# Editing a minibinder against protein-L-isoaspartate O-methyltransferase

The target is protein-L-isoaspartate O-methyltransferase: MRATRLPTGSGGVDDVVTAALRAVDRRGFLPDARHRHAGEDRPLDIGQGQTCSQPSTVSAMLRLLDVPRGAHVLDVGAGSGWTTALLAHLVGPDGEVLGVERHQELAAWGAANVERAGMPWARVVEATPGVLGAPRPGGWDRVLVSAAADRLPDELVDQVAPGGRMVIPVRHAMVLVERSDDGRVRTSEHGTYSFVPLVED

The starting design is a 77-residue minibinder: MDDPLEGVPLDSLTPAEKAARLRFIRIRLNGYVRYFRKKGVPEERQREILVKFLERQGLNESQREPYVEEYLKKVEE

Predicted structure:
Amino acid sequence: MRATRLPTGSGGVDDVVTAALRAVDRRGFLPDARHRHAGEDRPLDIGQGQTCSQPSTVSAMLRLLDVPRGAHVLDVGAGSGWTTALLAHLVGPDGEVLGVERHQELAAWGAANVERAGMPWARVVEATPGVLGAPRPGGWDRVLVSAAADRLPDELVDQVAPGGRMVIPVRHAMVLVERSDDGRVRTSEHGTYSFVPLVED
Amino acid sequence: MDDPLEGVPLDSLTPAEKAARLRFIRIRLNGYVRYFRKKGVPEERQREILVKFLERQGLNESQREPYVEEYLKKVEE
């Protein structure tokens, strides 16, 4: 069942992803040296070999993910916390967003950035060593992965709740994973992208 | 990592885990107060949001109610 679209009105916004990108300024999720580049449509270095992703790529991923209000969302490879904050805007205060980041210093910095964004239903934590994602009973309604895997990891697929979705780069393809209400999994490819490697310790 | 045991009933936590969970809860509740004031969120929605948050933290109804009442009052202060 597709969600009912709101009618387009004069001066209104008919795309919640565009609205989120306007509401959550990338500047607040970049090192000071990169602030003047915040509006550029390209990845920007944030240290530890990681980037704050290209806005048009993030936009495409969020549209594929199709994040409903009230959702419980996992953000793998949270980095600076920008995508965590975008997801927080999309789910609203009835939902929750957990960002996980394996680099300790980056995770601490991303957590601080998300706290400043003022959406207390979102947080970034350091990833548990040896664990992809953040397993929970019942799984996550939506999973966003901002690092490329060599193959689709069963560990992350297993964290997708019934009726849920995951968007993950696999090699150079953007993969959408859909889990039906009865638990069956479908995958589909949606274009070619380049991301930093997904690493588990 | 100061990550609480989300979803685990509060009464089943060790004293150290419970203390950490309650510290986390109070920090987040203060964040919700700031958000509710900034956005002008109606009281009924504030209550619904706080109840959902506290349920996820493993609090039963009697444990949640004092927090809900305390923090709803703070929005008005």

Every structure and every change in binding described here is computed, not measured.

## The site

The binder lays two helices across the target. On the first, binder Y32 and Y35 cover a patch formed by target P93, P120 and W121, while binder F24 rests on target R123 and binder R28 pairs with target E115. On the second, binder R45, K52 and R56 meet the target's acidic D94 and E96.

Each design is compared with its parent, the best design so far, beginning with the starting sequence.

## R56N

For the R56N variant, the predicted strength of binding shrinks sharply. In the parent, this second-helix arginine lies against target H72 and E96 and forms a salt bridge with the latter. Asparagine is short and neutral, so it probably supplies neither the reach nor the charge. The variant has no reliable pose, and R56 stays.

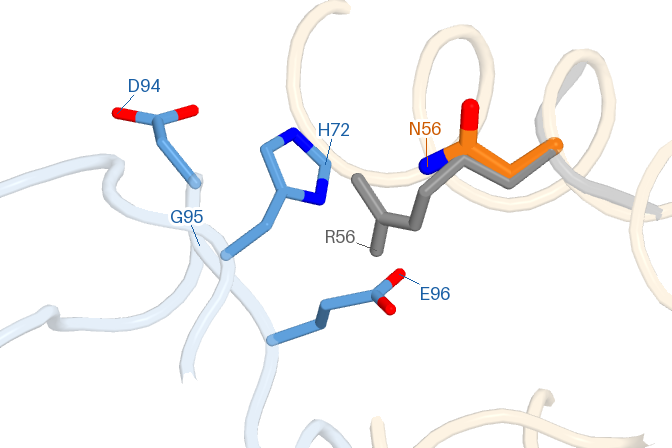
R56N laid onto the parent's pose, with the old side chain in gray, the new one in orange, and target H72, D94, G95 and E96 in blue. In every panel, a dashed line is a polar contact in that particular model; only those that persist from model to model count as bonds in the text.

## R28Y

R28Y gives a far worse binder in the prediction. Tyrosine cannot reproduce the first helix's salt bridge to target E115, and it brings a large, rigid ring that may be hard to accommodate. Without a trustworthy pose, those effects cannot be separated. The edit is dropped.

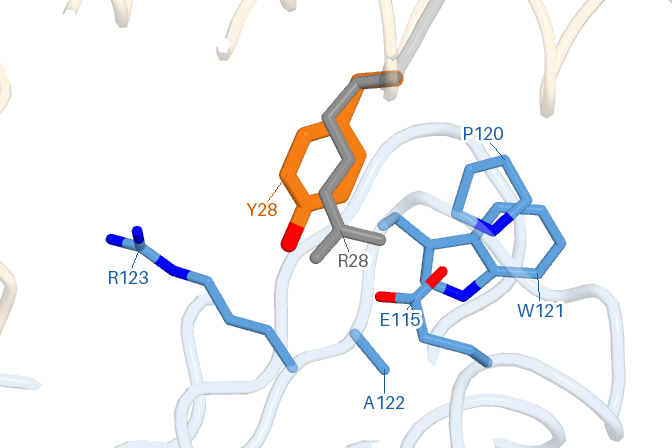
R28Y laid onto the parent's pose, near target E115, W121 and R123.

## Y32L

Consider Y32L, which worsens predicted binding. The parent's tyrosine sits against target P120 and W121, and aromatic rings generally make good partners for proline and tryptophan. Leucine is hydrophobic but lacks that flat face, which may be why the binder is no longer placed with confidence. Y32 is kept.

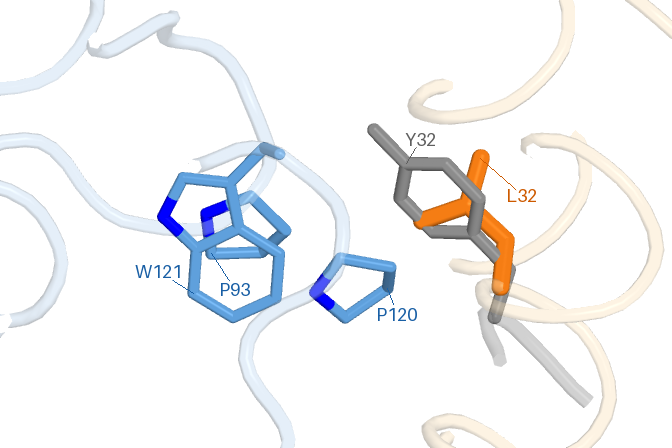
Y32L beside target P93, P120 and W121.

## Y32M

Y32M makes computed binding much weaker. A flexible methionine could in principle mold itself to target P120 and W121, but no dependable pose emerges. The patch seems to need more than a greasy side chain, and the parent stands.

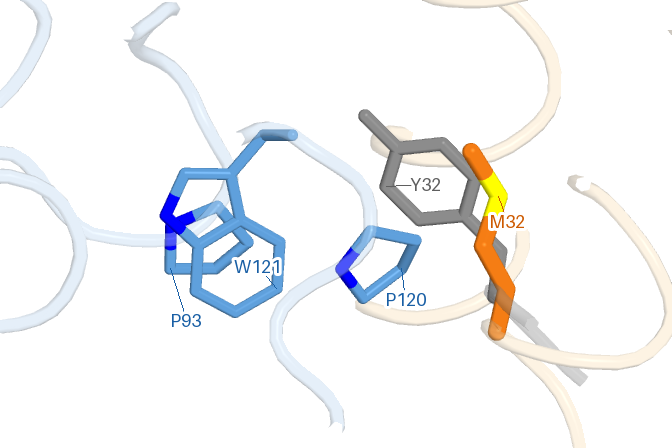
Y32M with target P93, P120 and W121.

## Y32V

The predicted consequence of Y32V for complex formation is a large loss. Valine is probably too short to cover target P120 and W121, and its branching near the backbone is a poor fit for a helix. The pose is uncertain, and the edit is set aside.

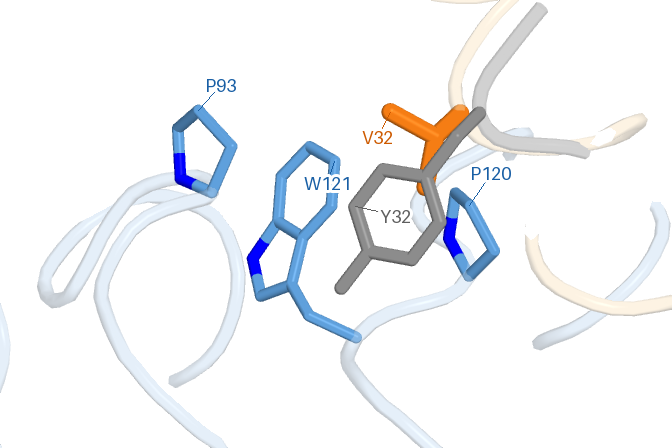
Y32V near target P93, P120 and W121.

## R28D

Owing to R28D, the modelled complex weakens greatly. The positive partner of target E115 becomes a short, negative side chain, so attraction plausibly turns into repulsion. No reliable pose is available to confirm this. The parent keeps R28.

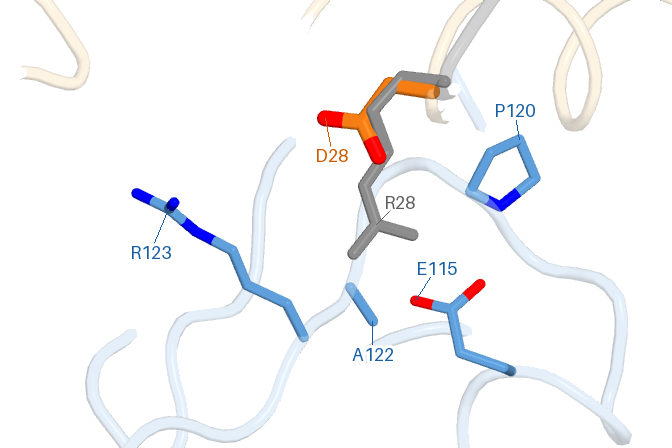
R28D laid onto the parent's pose, beside target E115, P120, A122 and R123.

## Y35G

For the Y35G variant, expected binding strength falls steeply. This first-helix tyrosine rests on target P93 and W121. Glycine leaves no side chain to do that and also tends to loosen helices, so either effect could underlie the lack of a settled pose. Y35 remains.

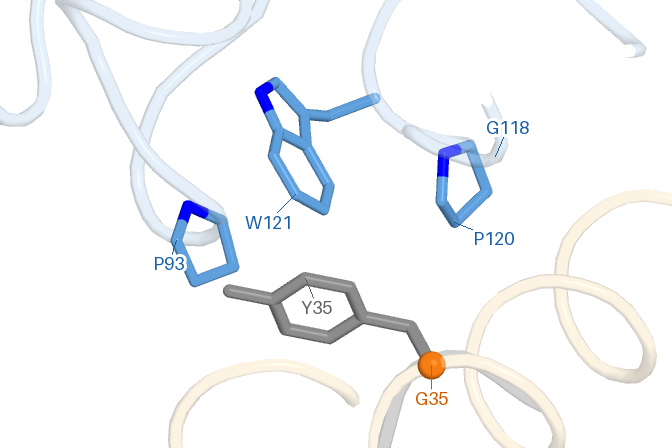
Y35G laid onto the parent's pose, with target P93, G118, P120 and W121.

## Y32K

Y32K yields a worse predicted binder. The pose changes: instead of meeting target P120 and W121, binder K32 lies against target D181, forms a salt bridge with it and hydrogen-bonds to the backbone of target P162. These new contacts apparently do not make up for the original arrangement, and the edit is discarded.

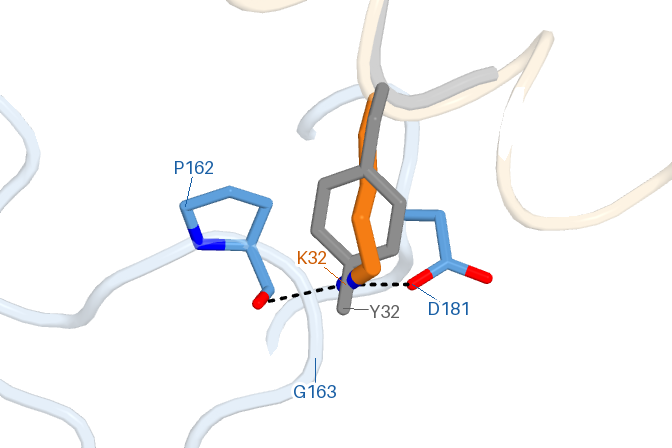
Y32K with the parent laid onto the new pose, near target P162, G163 and D181.

## R56K

Take R56K, which is predicted to worsen binding. Lysine keeps the positive charge that suits target E96, yet the binder's placement becomes uncertain. This suggests that arginine's flat guanidinium group matters too, perhaps for lying against target H72. The starting design is still the parent.

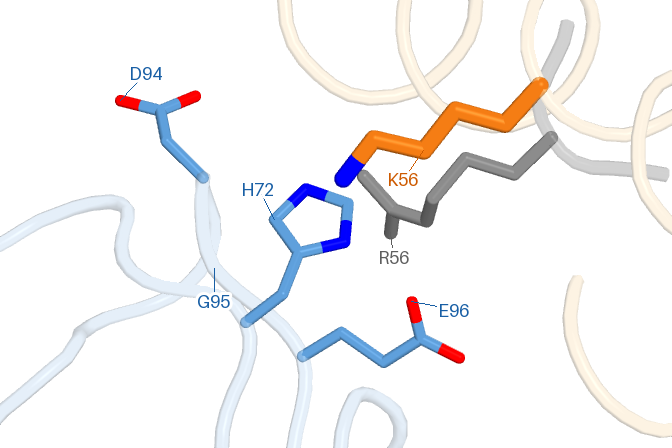
R56K beside target H72, D94, G95 and E96.

## D2Y

D2Y makes predicted binding much stronger. The aspartate, in the loop at the binder's N-terminus, has no lasting contact with the target, whereas the tyrosine brushes target R123 and V125. A ring may suit that surface better than a small acid, though such light contact does not explain so large a gain. D2Y is carried forward.

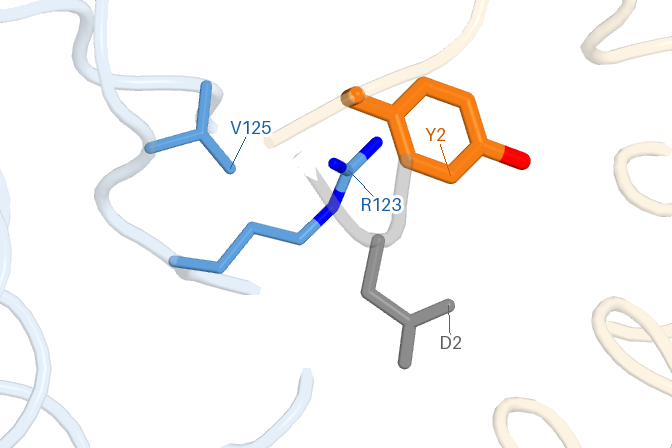
D2Y with the parent laid onto the new pose, beside target R123 and V125.

## Q57R

For Q57R, the computed effect on complex formation is a gain. The glutamine, on the second helix, makes no stable contact, but arginine reaches target E96 and forms a salt bridge. That pairing appears to outweigh sitting near the positive target R123.

Elsewhere, binder R56 settles against target G95, and binder E6 loses its salt bridge to target R123. The parent now carries both D2Y and Q57R.

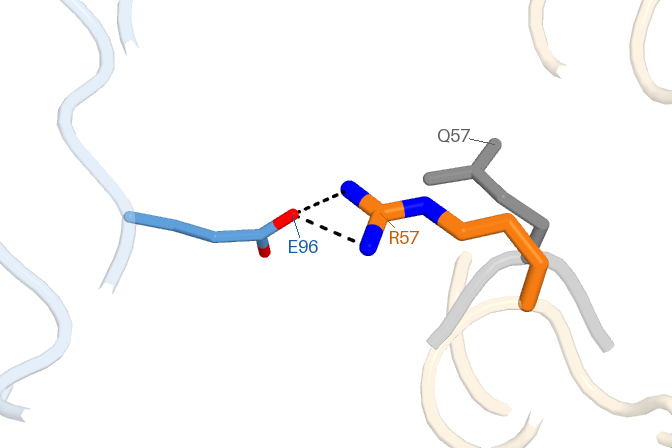
Q57R with target E96.

## R28L

With R28L, the modelled complex holds about as well as before. In this parent, R28 has its salt bridge to target E115 plus hydrogen bonds to the backbone of target P120 and A122. Leucine gives these up and only grazes target R123, so the contacts do not explain the tolerance.

Leucine may fit better than tyrosine or aspartate, or binder Y2 and R57 may make the position less critical. With no gain, the edit is not kept.

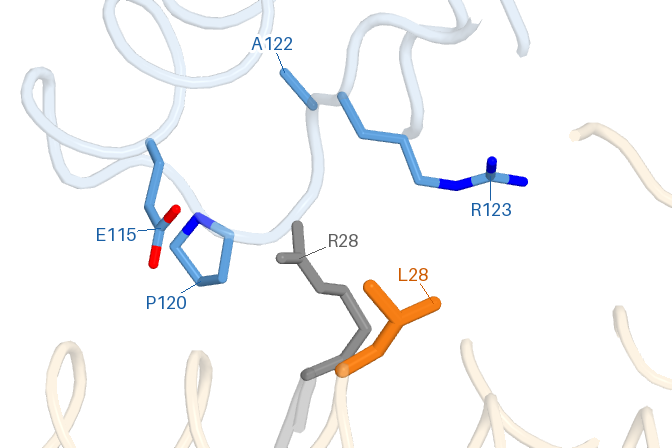
R28L near target E115, P120, A122 and R123.

## Y2D

For the Y2D variant, the computed strength of binding drops sharply. In the current parent's model, Y2 is well seated against target L98, A134 and P135, with a hydrogen bond to the P135 backbone. Aspartate keeps none of this.

Binder E6 gains a salt bridge to target R136, but binder R28 loses its hydrogen bond to target A122 and binder R56 its packing against target G95. The reversal supports the idea that Y2 is an anchor, and it stays.

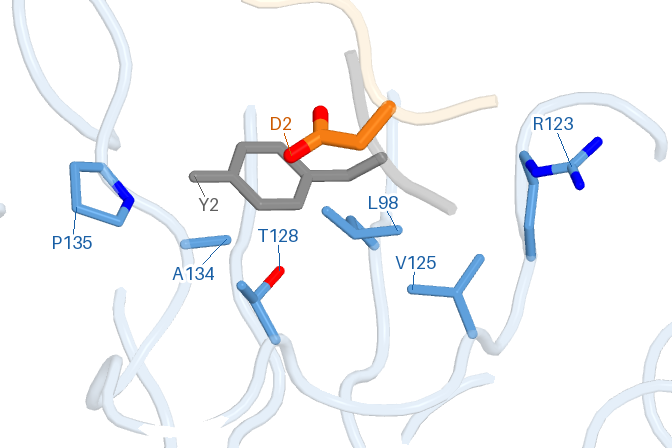
Y2D among target L98, V125, A134 and P135.

## R28H

R28H brings essentially no change in predicted binding. Like leucine, histidine makes only glancing contact with target R123, giving up the bonds to target E115, P120 and A122. Those interactions appear dispensable in this parent, which nonetheless stays as it is.

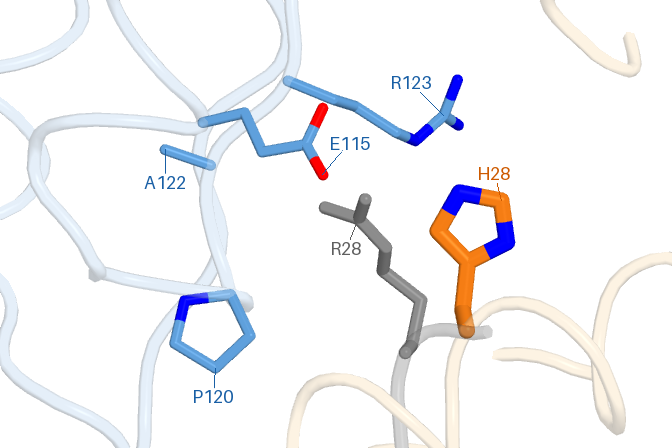
R28H beside target E115, P120, A122 and R123.

## F53N

Consider F53N, which worsens modelled binding. This second-helix phenylalanine only skims target E96, and asparagine makes no steady contact at all.

Other positions shift too. Binder R28 loses its hydrogen bonds to the backbone of target P120 and A122 and ends up near the like-charged target R123, while binder R56 loses its hydrogen bond to target G95. Hydrophobic bulk at position 53 may help hold the binding face in shape. F53 is retained.

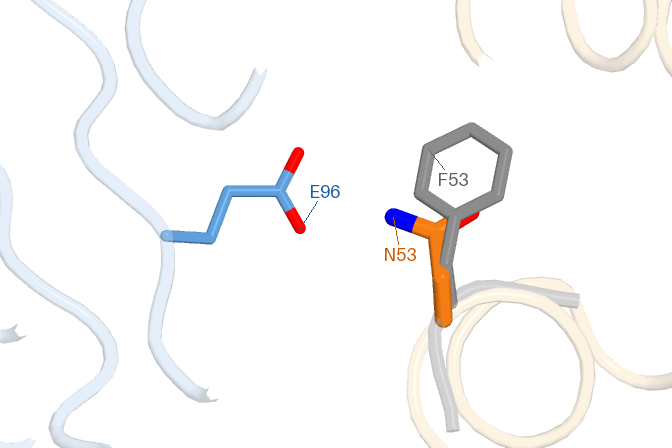
F53N near target E96.

## R57P

R57P makes expected binding weaker. The salt bridge to target E96 disappears and binder R56 no longer rests on target G95, although binder E6 recovers its pairing with target R123. The lost charge is a likely cause, and proline may also distort the helix. R57 stays.

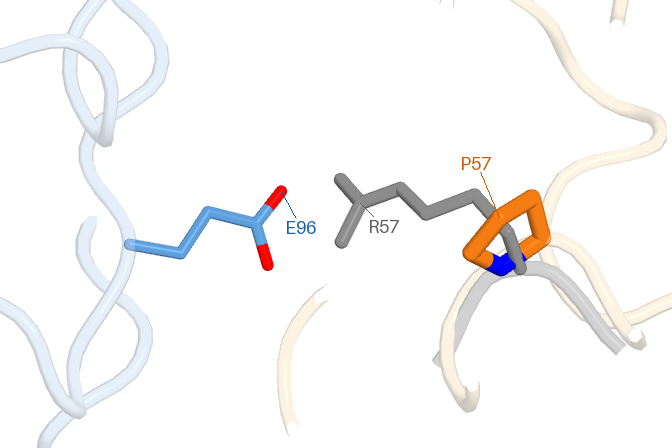
R57P beside target E96.

## F53M

F53M makes little difference to predicted complex formation. Methionine, like phenylalanine, just brushes target E96. Binder R28 gains a salt bridge to target E96 and contact with target W121, but nears target R123 and loses its bond to target A122. Binder R56 loses its contacts with target G95.

Set beside F53N, this suggests that a sizeable nonpolar side chain is enough here. The parent is unchanged.

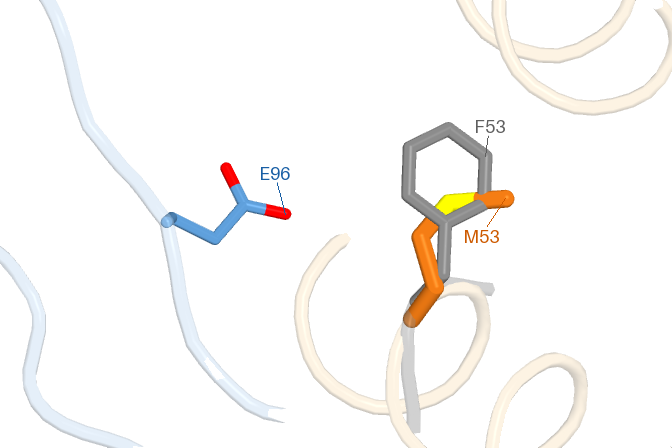
F53M with target E96.

## F24Y

After F24Y, the computed complex stays about as strong as before. The first-helix ring still lies against target R123 and now hydrogen-bonds to it as well. Binder R28 picks up a salt bridge to target E96, approaches target R123 and loses its bond to target A122. The changes may cancel, or an exposed hydrogen bond may simply be worth little. The edit is not adopted.

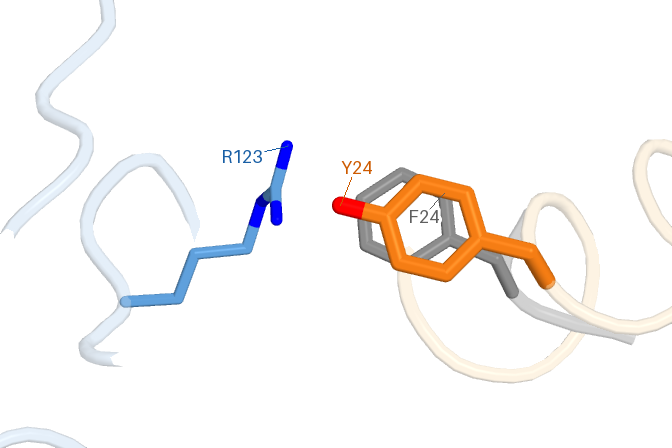
F24Y beside target R123.

## The best design

The best design combines D2Y and Q57R and is predicted to bind far better than the start, with a confidently modelled interface.

Its sequence is: MYDPLEGVPLDSLTPAEKAARLRFIRIRLNGYVRYFRKKGVPEERQREILVKFLERRGLNESQREPYVEEYLKKVEE

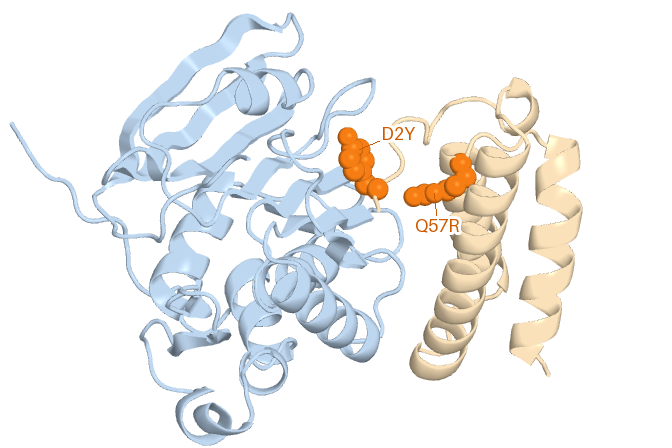
The whole final complex, with the target in pale blue, the binder in pale orange and the side chains from D2Y and Q57R as orange spheres.

## What this target wants from a binder

The predictions favor tyrosines on the target's nonpolar patches: binder Y2 against target L98, A134 and P135, and binder Y32 and Y35 over target P93, P120 and W121. They also favor positive side chains along the acidic stretch, particularly arginines at binder positions 56 and 57 facing target E96. Binder R45 and K52 meet target D94, and binder I49 meets target P93, but no edit tests these.

Other binder positions allow some choice. Position 24 accepts phenylalanine or tyrosine, and position 53 phenylalanine or methionine. With Y2 and R57 present, position 28 accepts leucine or histidine as well as arginine, although tyrosine and aspartate there are predicted to be very costly in the starting design.

The predictions argue against non-aromatic replacements at binder position 32, glycine at 35, aspartate at 2, asparagine at 53 and proline at 57. At position 56, they disfavor asparagine and even lysine, so matching the target's charge alone does not appear to be enough.